Client: A loop tyrosine, just past an alanine-rich stretch of helix, marks this site on a bacterial DUF4259 domain-containing protein.

The target is: MGAWGTEPWSSDGAADWFAGFFEGINADAKITAAFAYTDDYDAIRAACWVLQKLGRPMIWPGDLDTLDGFLAEGIGLLTAMIDPDTDEGEEFLELWDNDASVIESVRDQIRELEMLRMPPTEAG

The starting nanobody is: EVQLQASGGGLVQAGGSLRLSCAASRSISDIVYFGWYRQAPGKQRELVASITGNGRISYPDSVKGRFAISRDNAENTVYLQMNSLKPEDTAVYYCNTITRNGDEFWGQGTQVTVSS

Folding the sequences together gives this model.
């Protein structure tokens, strides 16, 4: 039995299960589609949530540099979405009437994605 | 279902230019991504240019400054202008699309051969 952590995704059995779960799902293409328009706020937020939960090297089915690219792109899109100095931020914040709860929700998404980014220094 | 037709390949001398075309078979209301890829014998397929539905463009360093992707919004057609071609650019070139739902479709390849 090959396990390397206490989390439910940290074993050989879980890794095999996720490979089967993603079979037939083109996960990279689905994220690419969700990020194709910077003003598709609902799609961006939903795709970022998928990345928050499943965007780990042990789970995600695609190339890890591509995955880290999606994490970086998601952070950038969400950051612009709550920045009143951007066109997207002006529109998103107006749609939500500057609701503090939605702004904090987006900030939480950003923070979780940042925690998943590849560290620059560690091998292995 | 999206059908893609890639054309414009051929034989060209080093330093020359070619323009590839990729036409999608239907309206673009749900096509959000176009990509050009290439594959040389014994090598992995690699991205050489992409453009999103709202016009965001990306290139890898290997072709940046030499290749230019563009889109004809009226024709659902994407072009790849390839300038300053090198023998290393010899490959079969493929286009693909991704729909709004995340479905990916590929065209048949077009051969580009750059002679020294």
């Amino acid at each position: 039995m090959g396990a390397w952590g206490t989390e439910p995704w940290s074993s050989d059995g879980a890794a095999d299960w996720f490979a089967g779960f993603f079979e037939g799902i083109n996960a990279d293409a689905k994220i690419t589609a969700a990020f194709a328009y910077t003003d598709d706020y609902d799609a961006i937020r939903a795709a970022c949530w998928v990345l928050q939960k499943l965007g780990r090297p042990m789970i995600w089915p695609g190339d890890l540099d591509t995955l880290d690219g999606f994490l970086a792109e998601g952070i950038g899109l969400l950051t612009a979405m709550i920045d009143p100095d951007t066109d997207e931020g002006e529109e998103f914040l107006e749609l939500w009437d500057n609701d503090a709860s939605v702004i904090e929700s987006v900030r939480d998404q950003i923070r979780e994605l940042e925690m998943l980014r590849m560290p620059p220094t560690e091998a292995g | 279902e999206v059908q893609l037709q890639a054309s414009g390949g051929g034989l060209v001398q080093a330093g020359g230019s070619l323009r590839l075309s990729c036409a999608a078979s239907r309206s673009i209301s749900d096509i959000v991504y176009f990509g050009w890829y290439r594959q040389a014998p014994g090598k992995q397929r690699e991205l050489v240019a992409s453009i999103t539905g709202n016009g965001r463009i990306s290139y890898p360093d290997s072709v940046k400054g030499r290749f230019a992707i563009s889109r004809d919004n009226a024709e659902n057609t994407v072009y790849l202008q390839m300038n300053s071609l090198k023998p290393e650019d010899t490959a079969v070139y493929y286009c693909n699309t991704i729909t709004r739902n995340g479905d990916e479709f590929w065209g048949q390849g077009t051969q580009v051969t750059v002679s020294s």

Consultant: All structures and binding effects here are computed, not measured. Numbering is sequential along each chain, with no antibody scheme, and residues are the binder's unless assigned to the target.

Client: In CDR3, Ile98 rests against target Ala29 and Thr32, and Gly102 grazes that helix. Does p.Ile98Lys/p.Gly102Ala hold on more tightly?

Consultant: Seemingly not; its predicted grip loosens sharply, and no reliable pose emerges. Lysine may suit this small, mostly nonpolar patch poorly, though either change could be responsible.

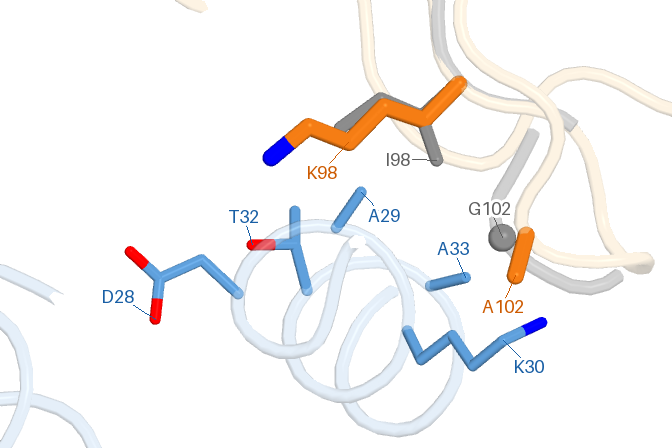
The p.Ile98Lys/p.Gly102Ala mutant is overlaid on the baseline pose near target Ala29, Lys30 and Thr32, with old side chains gray, new ones orange and target residues blue. These views use one predicted model apiece and draw its polar contacts as dashes; the text counts only contacts that most of the models share.

Client: Val32 in CDR1 contacts target Ala33, Ala36 and Tyr37. In CDR2, Gly53 brushes that tyrosine and Arg56 pairs with target Glu73. How would you classify p.Val32Ile/p.Gly53Ser/p.Arg56Gln?

Consultant: As detrimental, by prediction. The pose is uncertain, but neutral glutamine cannot keep a salt bridge, which may contribute.

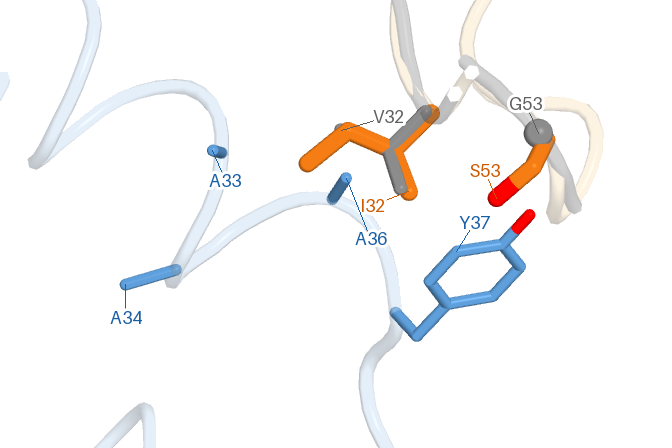
The changes p.Val32Ile/p.Gly53Ser are overlaid on the baseline pose near target Ala33, Ala36 and Tyr37.

Client: Tyr33 leans on target Thr32, while Ser58 has no lasting contact. What happens to affinity with p.Tyr33Arg/p.Ser58Asn?

Consultant: Predicted affinity holds steady, so the baseline stays. Asn58 finds no partner, and Arg33 still meets target Thr32, perhaps using its hydrocarbon stem in place of the ring.

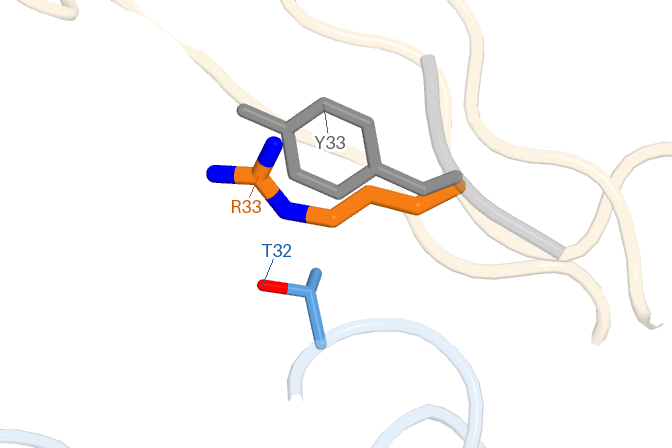
The change p.Tyr33Arg appears beside target Thr32.

Client: Arg56 bridges to target Glu73, and Asn101 has a backbone hydrogen bond with target Lys30. Would p.Arg56Val/p.Asn101His strengthen the grip?

Consultant: No, it is expected to weaken it. There is no dependable pose to explain why, though losing the charge at 56 is again a suspect.

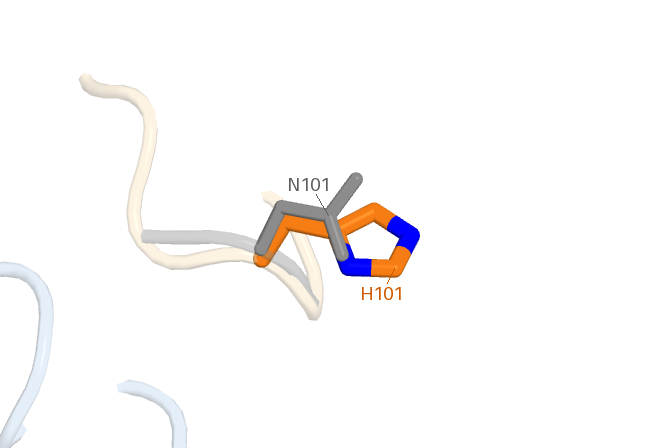
The change p.Asn101His is shown with no target residue close enough to draw.

Client: Gly53 only skims target Tyr37, and Asn101 has that bond to target Lys30. What is your estimate for p.Gly53Leu/p.Asn101Arg?

Consultant: It likely improves binding in the model, and becomes the baseline. The pose shifts: Leu53 lies against target Tyr37, Tyr33 reaches target Ala29 and Ala33, and the binder's own Tyr37 bonds to target Asn26. Asn54 leaves the target tyrosine, Ile98 leaves target Thr32, and Arg101 has no stable partner. The new seating may explain the gain, but neither change is isolated.

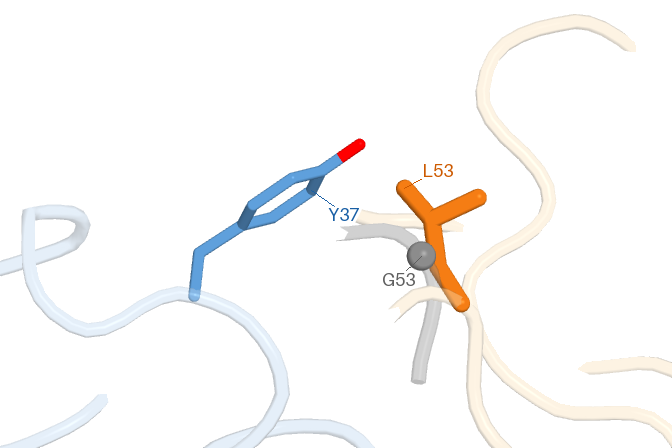
The change p.Gly53Leu appears beside target Tyr37.

Client: Val32 sits on target Ala33, Ala36 and Tyr37. Arg100 touches that tyrosine and pairs with target Asp39 and Asp40. Does p.Val32Ile/p.Arg100Glu hold tighter?

Consultant: Seemingly not; the computed grip is far looser, with no trustworthy pose. Glutamate probably repels the aspartates, and isoleucine may crowd the helix.

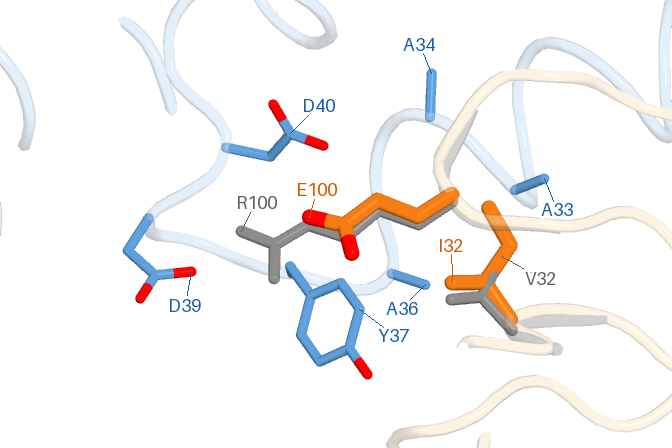
The p.Val32Ile/p.Arg100Glu mutant is overlaid on the baseline pose near target Ala36, Tyr37, Asp39 and Asp40.

Client: Leu53 contacts target Tyr37, and Arg56 pairs with target Glu73. Is p.Leu53Gly/p.Arg56Lys enhancing, neutral or detrimental?

Consultant: Enhancing, by prediction, and both changes carry forward. Lys56 keeps the salt bridge, Gly53 makes a backbone hydrogen bond with target Tyr37, and Asn54 returns to that residue. Val32 loses target Ala36 and Arg100 loses target Asp39, but glycine may compensate by letting CDR2 settle closer.

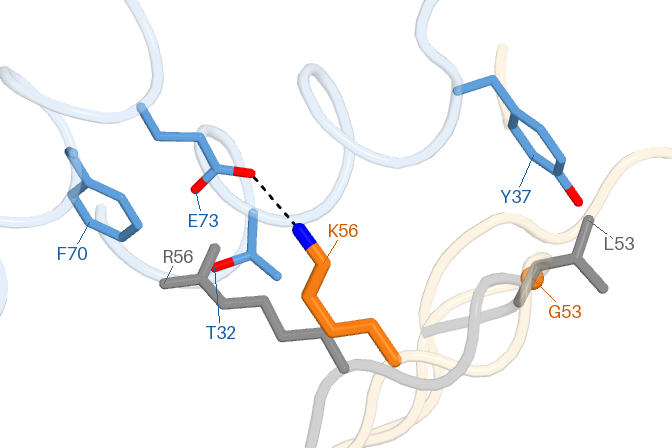
The changes p.Leu53Gly/p.Arg56Lys appear with target Thr32, Tyr37, Phe70 and Glu73.

Client: Neither Ile31 nor Ser58 steadily touches the target. How does affinity respond to p.Ile31Phe/p.Ser58Lys?

Consultant: Predicted affinity falls steeply. Phe31 makes no lasting contact, and although Lys58 pairs with target Glu73, the pose moves and hydrogen bonds to target Asn26 and Tyr37 disappear. Those losses may outweigh the new bridge.

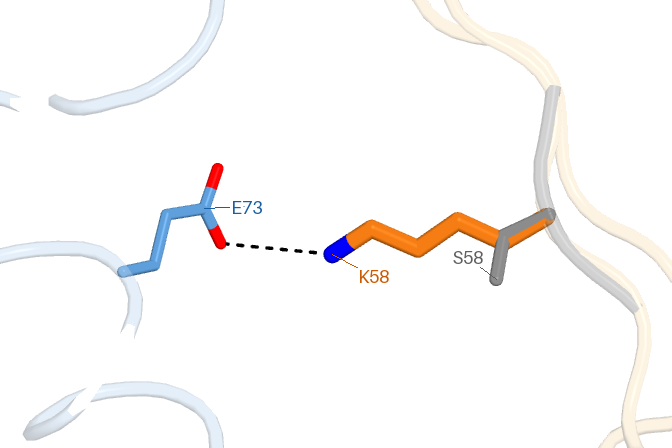
The change p.Ser58Lys appears near target Glu73, with the old binder overlaid on the new pose.

Client: Ile98 now covers target Ala29, Lys30 and Ala33, and Gly102 has a backbone bond with that lysine. Would p.Ile98Val/p.Gly102Lys strengthen binding?

Consultant: No, modelled binding weakens greatly, leaving no clear pose. Valine may cover too little surface, or position 102 may lack room for a side chain.

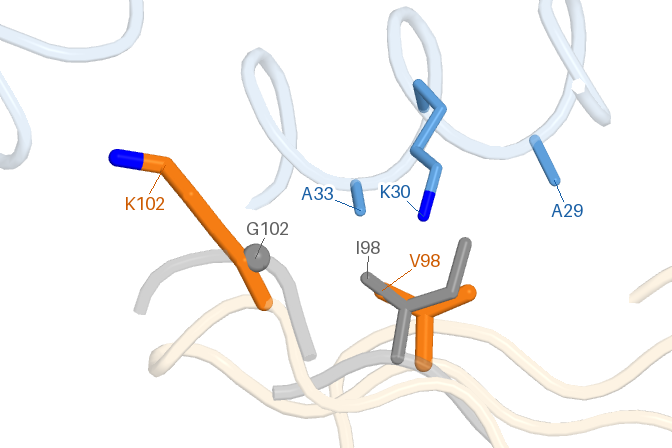
The changes p.Ile98Val/p.Gly102Lys appear with target Ala29, Lys30 and Ala33.

Client: Tyr33 spans target Ala29, Thr32 and Ala33, and Gly53 bonds to target Tyr37. Does p.Tyr33Phe/p.Gly53Leu improve, impair or maintain binding?

Consultant: It likely impairs it, by a large predicted margin. Phe33 misses target Ala33, Leu53 trades the hydrogen bond for packing, and Thr52 and Asn54 lose their packing against target Ala36 and Tyr37, respectively. Leucine featured in an earlier gain, so its effect may depend on context, or the missing hydroxyl may matter.

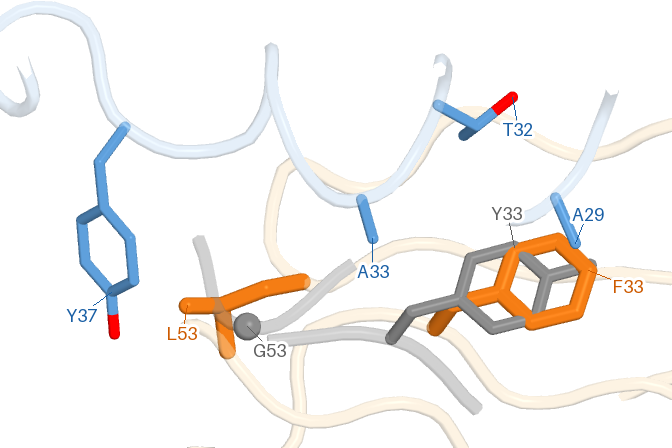
The changes p.Tyr33Phe/p.Gly53Leu appear with target Ala29, Thr32, Ala33 and Tyr37.

Client: Phe34 has no regular contact, Asn54 touches and hydrogen-bonds to target Ala36 and Tyr37, and Lys56 pairs with target Glu73. Does p.Phe34Trp/p.Asn54Asp/p.Lys56Arg hold on more tightly?

Consultant: Seemingly not; the predicted grip stays similar, and the baseline stands. Trp34 stays uninvolved, Asp54 keeps the packing without the hydrogen bonds, and Arg56 keeps the bridge while bonding to the backbone of target Phe35. Gain and loss may cancel.

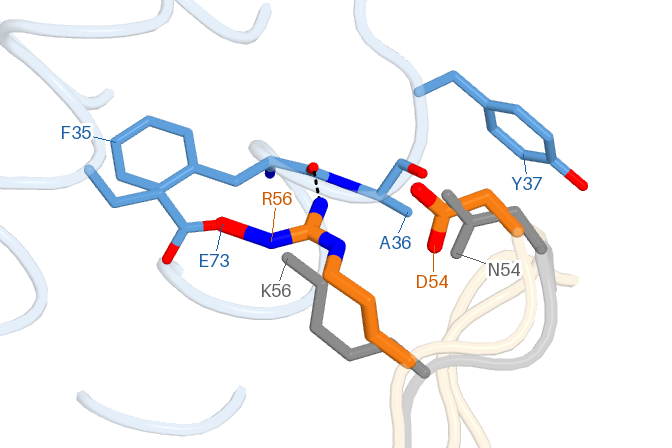
The changes p.Asn54Asp/p.Lys56Arg appear with target Phe35, Ala36, Tyr37 and Glu73.

Client: With Asn54 bonded to target Ala36 and Tyr37, and Ile98 on target Ala29, Lys30 and Ala33, how do you class p.Asn54Leu/p.Ile98Val?

Consultant: As strongly detrimental in the prediction. Leu54 only rests on target Tyr37, Val98 loses target Lys30, and Thr52 and Gly53 each lose a contact. Leucine's side chain cannot hydrogen-bond and valine has less reach, so both may contribute.

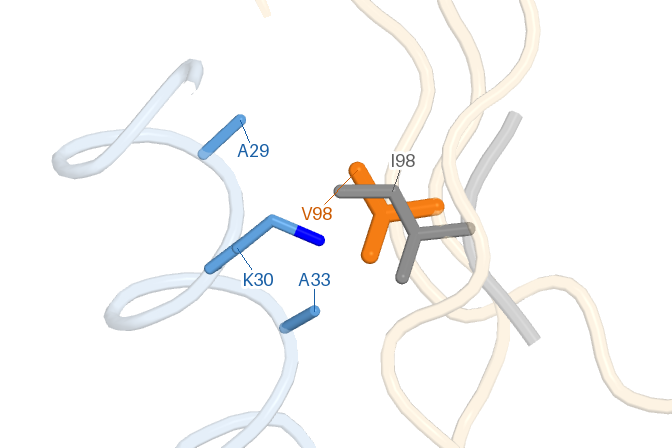
The change p.Ile98Val appears with target Ala29, Lys30 and Ala33.

Client: Thr52 and Asn54 both meet target Ala36, while Glu104 bonds to target Asn26 and pairs with target Lys30. What do you expect from p.Thr52Ser/p.Asn54Phe/p.Glu104Gly?

Consultant: Predicted affinity drops sharply. Without a convincing pose, I can only suspect the removal of polar anchors from two loops at once.

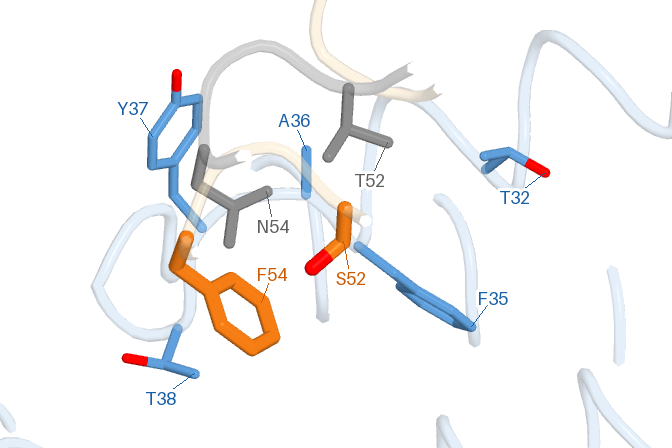
The changes p.Thr52Ser/p.Asn54Phe appear with target Phe35, Ala36, Tyr37 and Thr38.

Client: Asn54 holds target Ala36 and Tyr37, whereas Arg101 has no steady partner. Would p.Asn54Asp/p.Arg101Asp strengthen the grip?

Consultant: No, the computed grip weakens. In a shifted pose, Asp54 touches target Tyr37 and bonds to the backbone of target Thr38, and Asp101 has a backbone bond with target Lys30. Tyr33 loses some packing, and a bond to target Asn26 goes. These mixed contacts do not settle the cause.

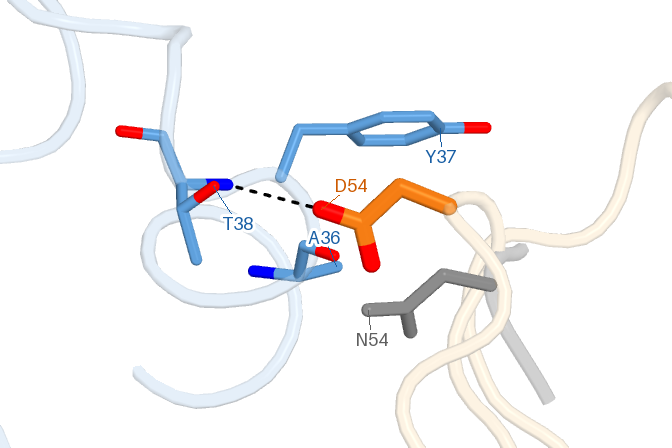
The change p.Asn54Asp appears with target Ala36, Tyr37 and Thr38.

Client: Asn54 has those same contacts, Lys56 pairs with target Glu73, and Ser58 is free. What is your estimate for p.Asn54Asp/p.Lys56Arg/p.Ser58Lys?

Consultant: It likely improves modelled binding, and all three changes are kept. The pose shifts much as in the previous mutant. Arg56 and Lys58 both pair with target Glu73, Arg56 bonds to the target backbone at Phe35, and Asp54 does so at Ala36 and Thr38. Each change also appears in mutants that bring no gain, so the benefit probably lies in the combination.

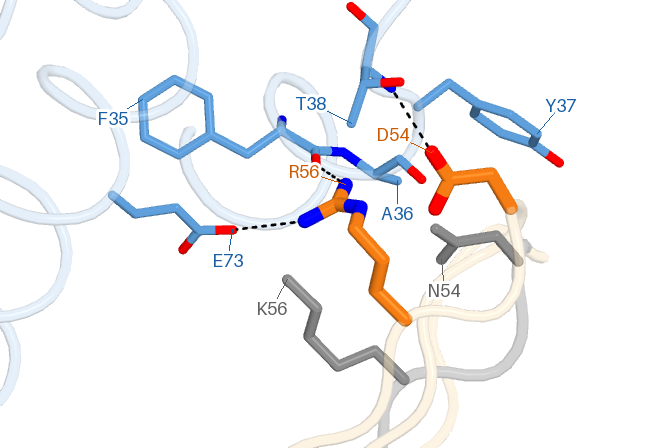
The changes p.Asn54Asp/p.Lys56Arg appear with target Phe35, Ala36, Tyr37, Thr38 and Glu73.

Client: Thr99 grazes target Ala33, Arg100 contacts target Tyr37 and Asp40, and Arg101 now has a backbone bond with target Lys30. Does p.Thr99Val/p.Arg100Tyr/p.Arg101Asp hold tighter?

Consultant: Seemingly not; its predicted grip loosens. Asp101 keeps the backbone bond, but Val99 and Tyr100 merely brush target Ala33. Losing arginine's packing and its salt bridge to target Asp40 is a plausible cause.

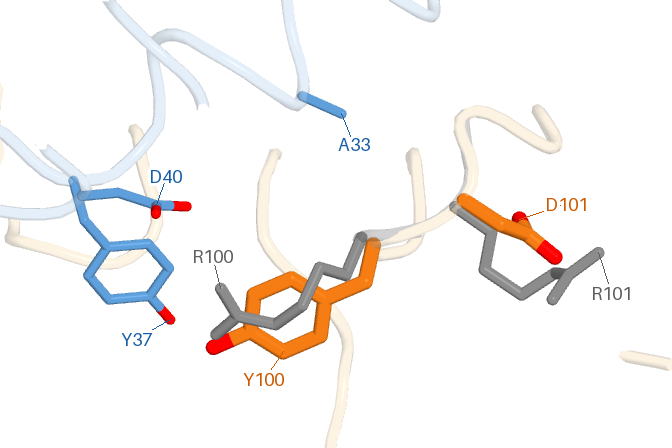
The changes p.Arg100Tyr/p.Arg101Asp appear with target Ala33, Tyr37 and Asp40.

Client: Which design comes out best?

Consultant: The one carrying p.Asn54Asp/p.Ser58Lys/p.Asn101Arg relative to the start. It is predicted to bind far better, with a confidently modelled interface.

Its sequence is: EVQLQASGGGLVQAGGSLRLSCAASRSISDIVYFGWYRQAPGKQRELVASITGDGRIKYPDSVKGRFAISRDNAENTVYLQMNSLKPEDTAVYYCNTITRRGDEFWGQGTQVTVSS

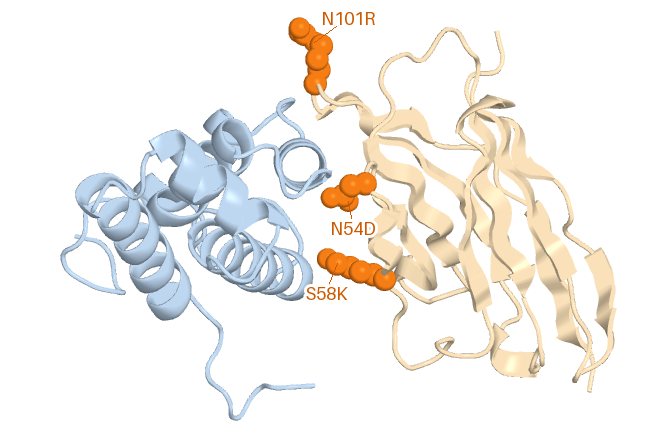
The whole complex shows the target in pale blue and the binder in pale orange, with side chains that differ from the start as orange spheres.

Client: So what does this target want from a binder?

Consultant: The predictions favor Val32, Ile98 and Thr52 fitting closely against the target's alanine-rich helix, with tyrosine or arginine at 33. Beside target Tyr37, they favor glycine at 53 and a small polar residue at 54 that can bond to the target backbone. Positive side chains suit 56 and 100, facing target Glu73 and Asp40, and also 58 when Asp54 and Arg56 accompany it. Arg101 and Glu104 add hydrogen bonds with target Lys30 and Asn26.

They disfavor large nonpolar residues at 54, losing the positive charge at 56 or 100, isoleucine at 32, aspartate at 101, and replacing Ile98 or Gly102. Every mutant combines changes, so these single-position preferences remain inferences.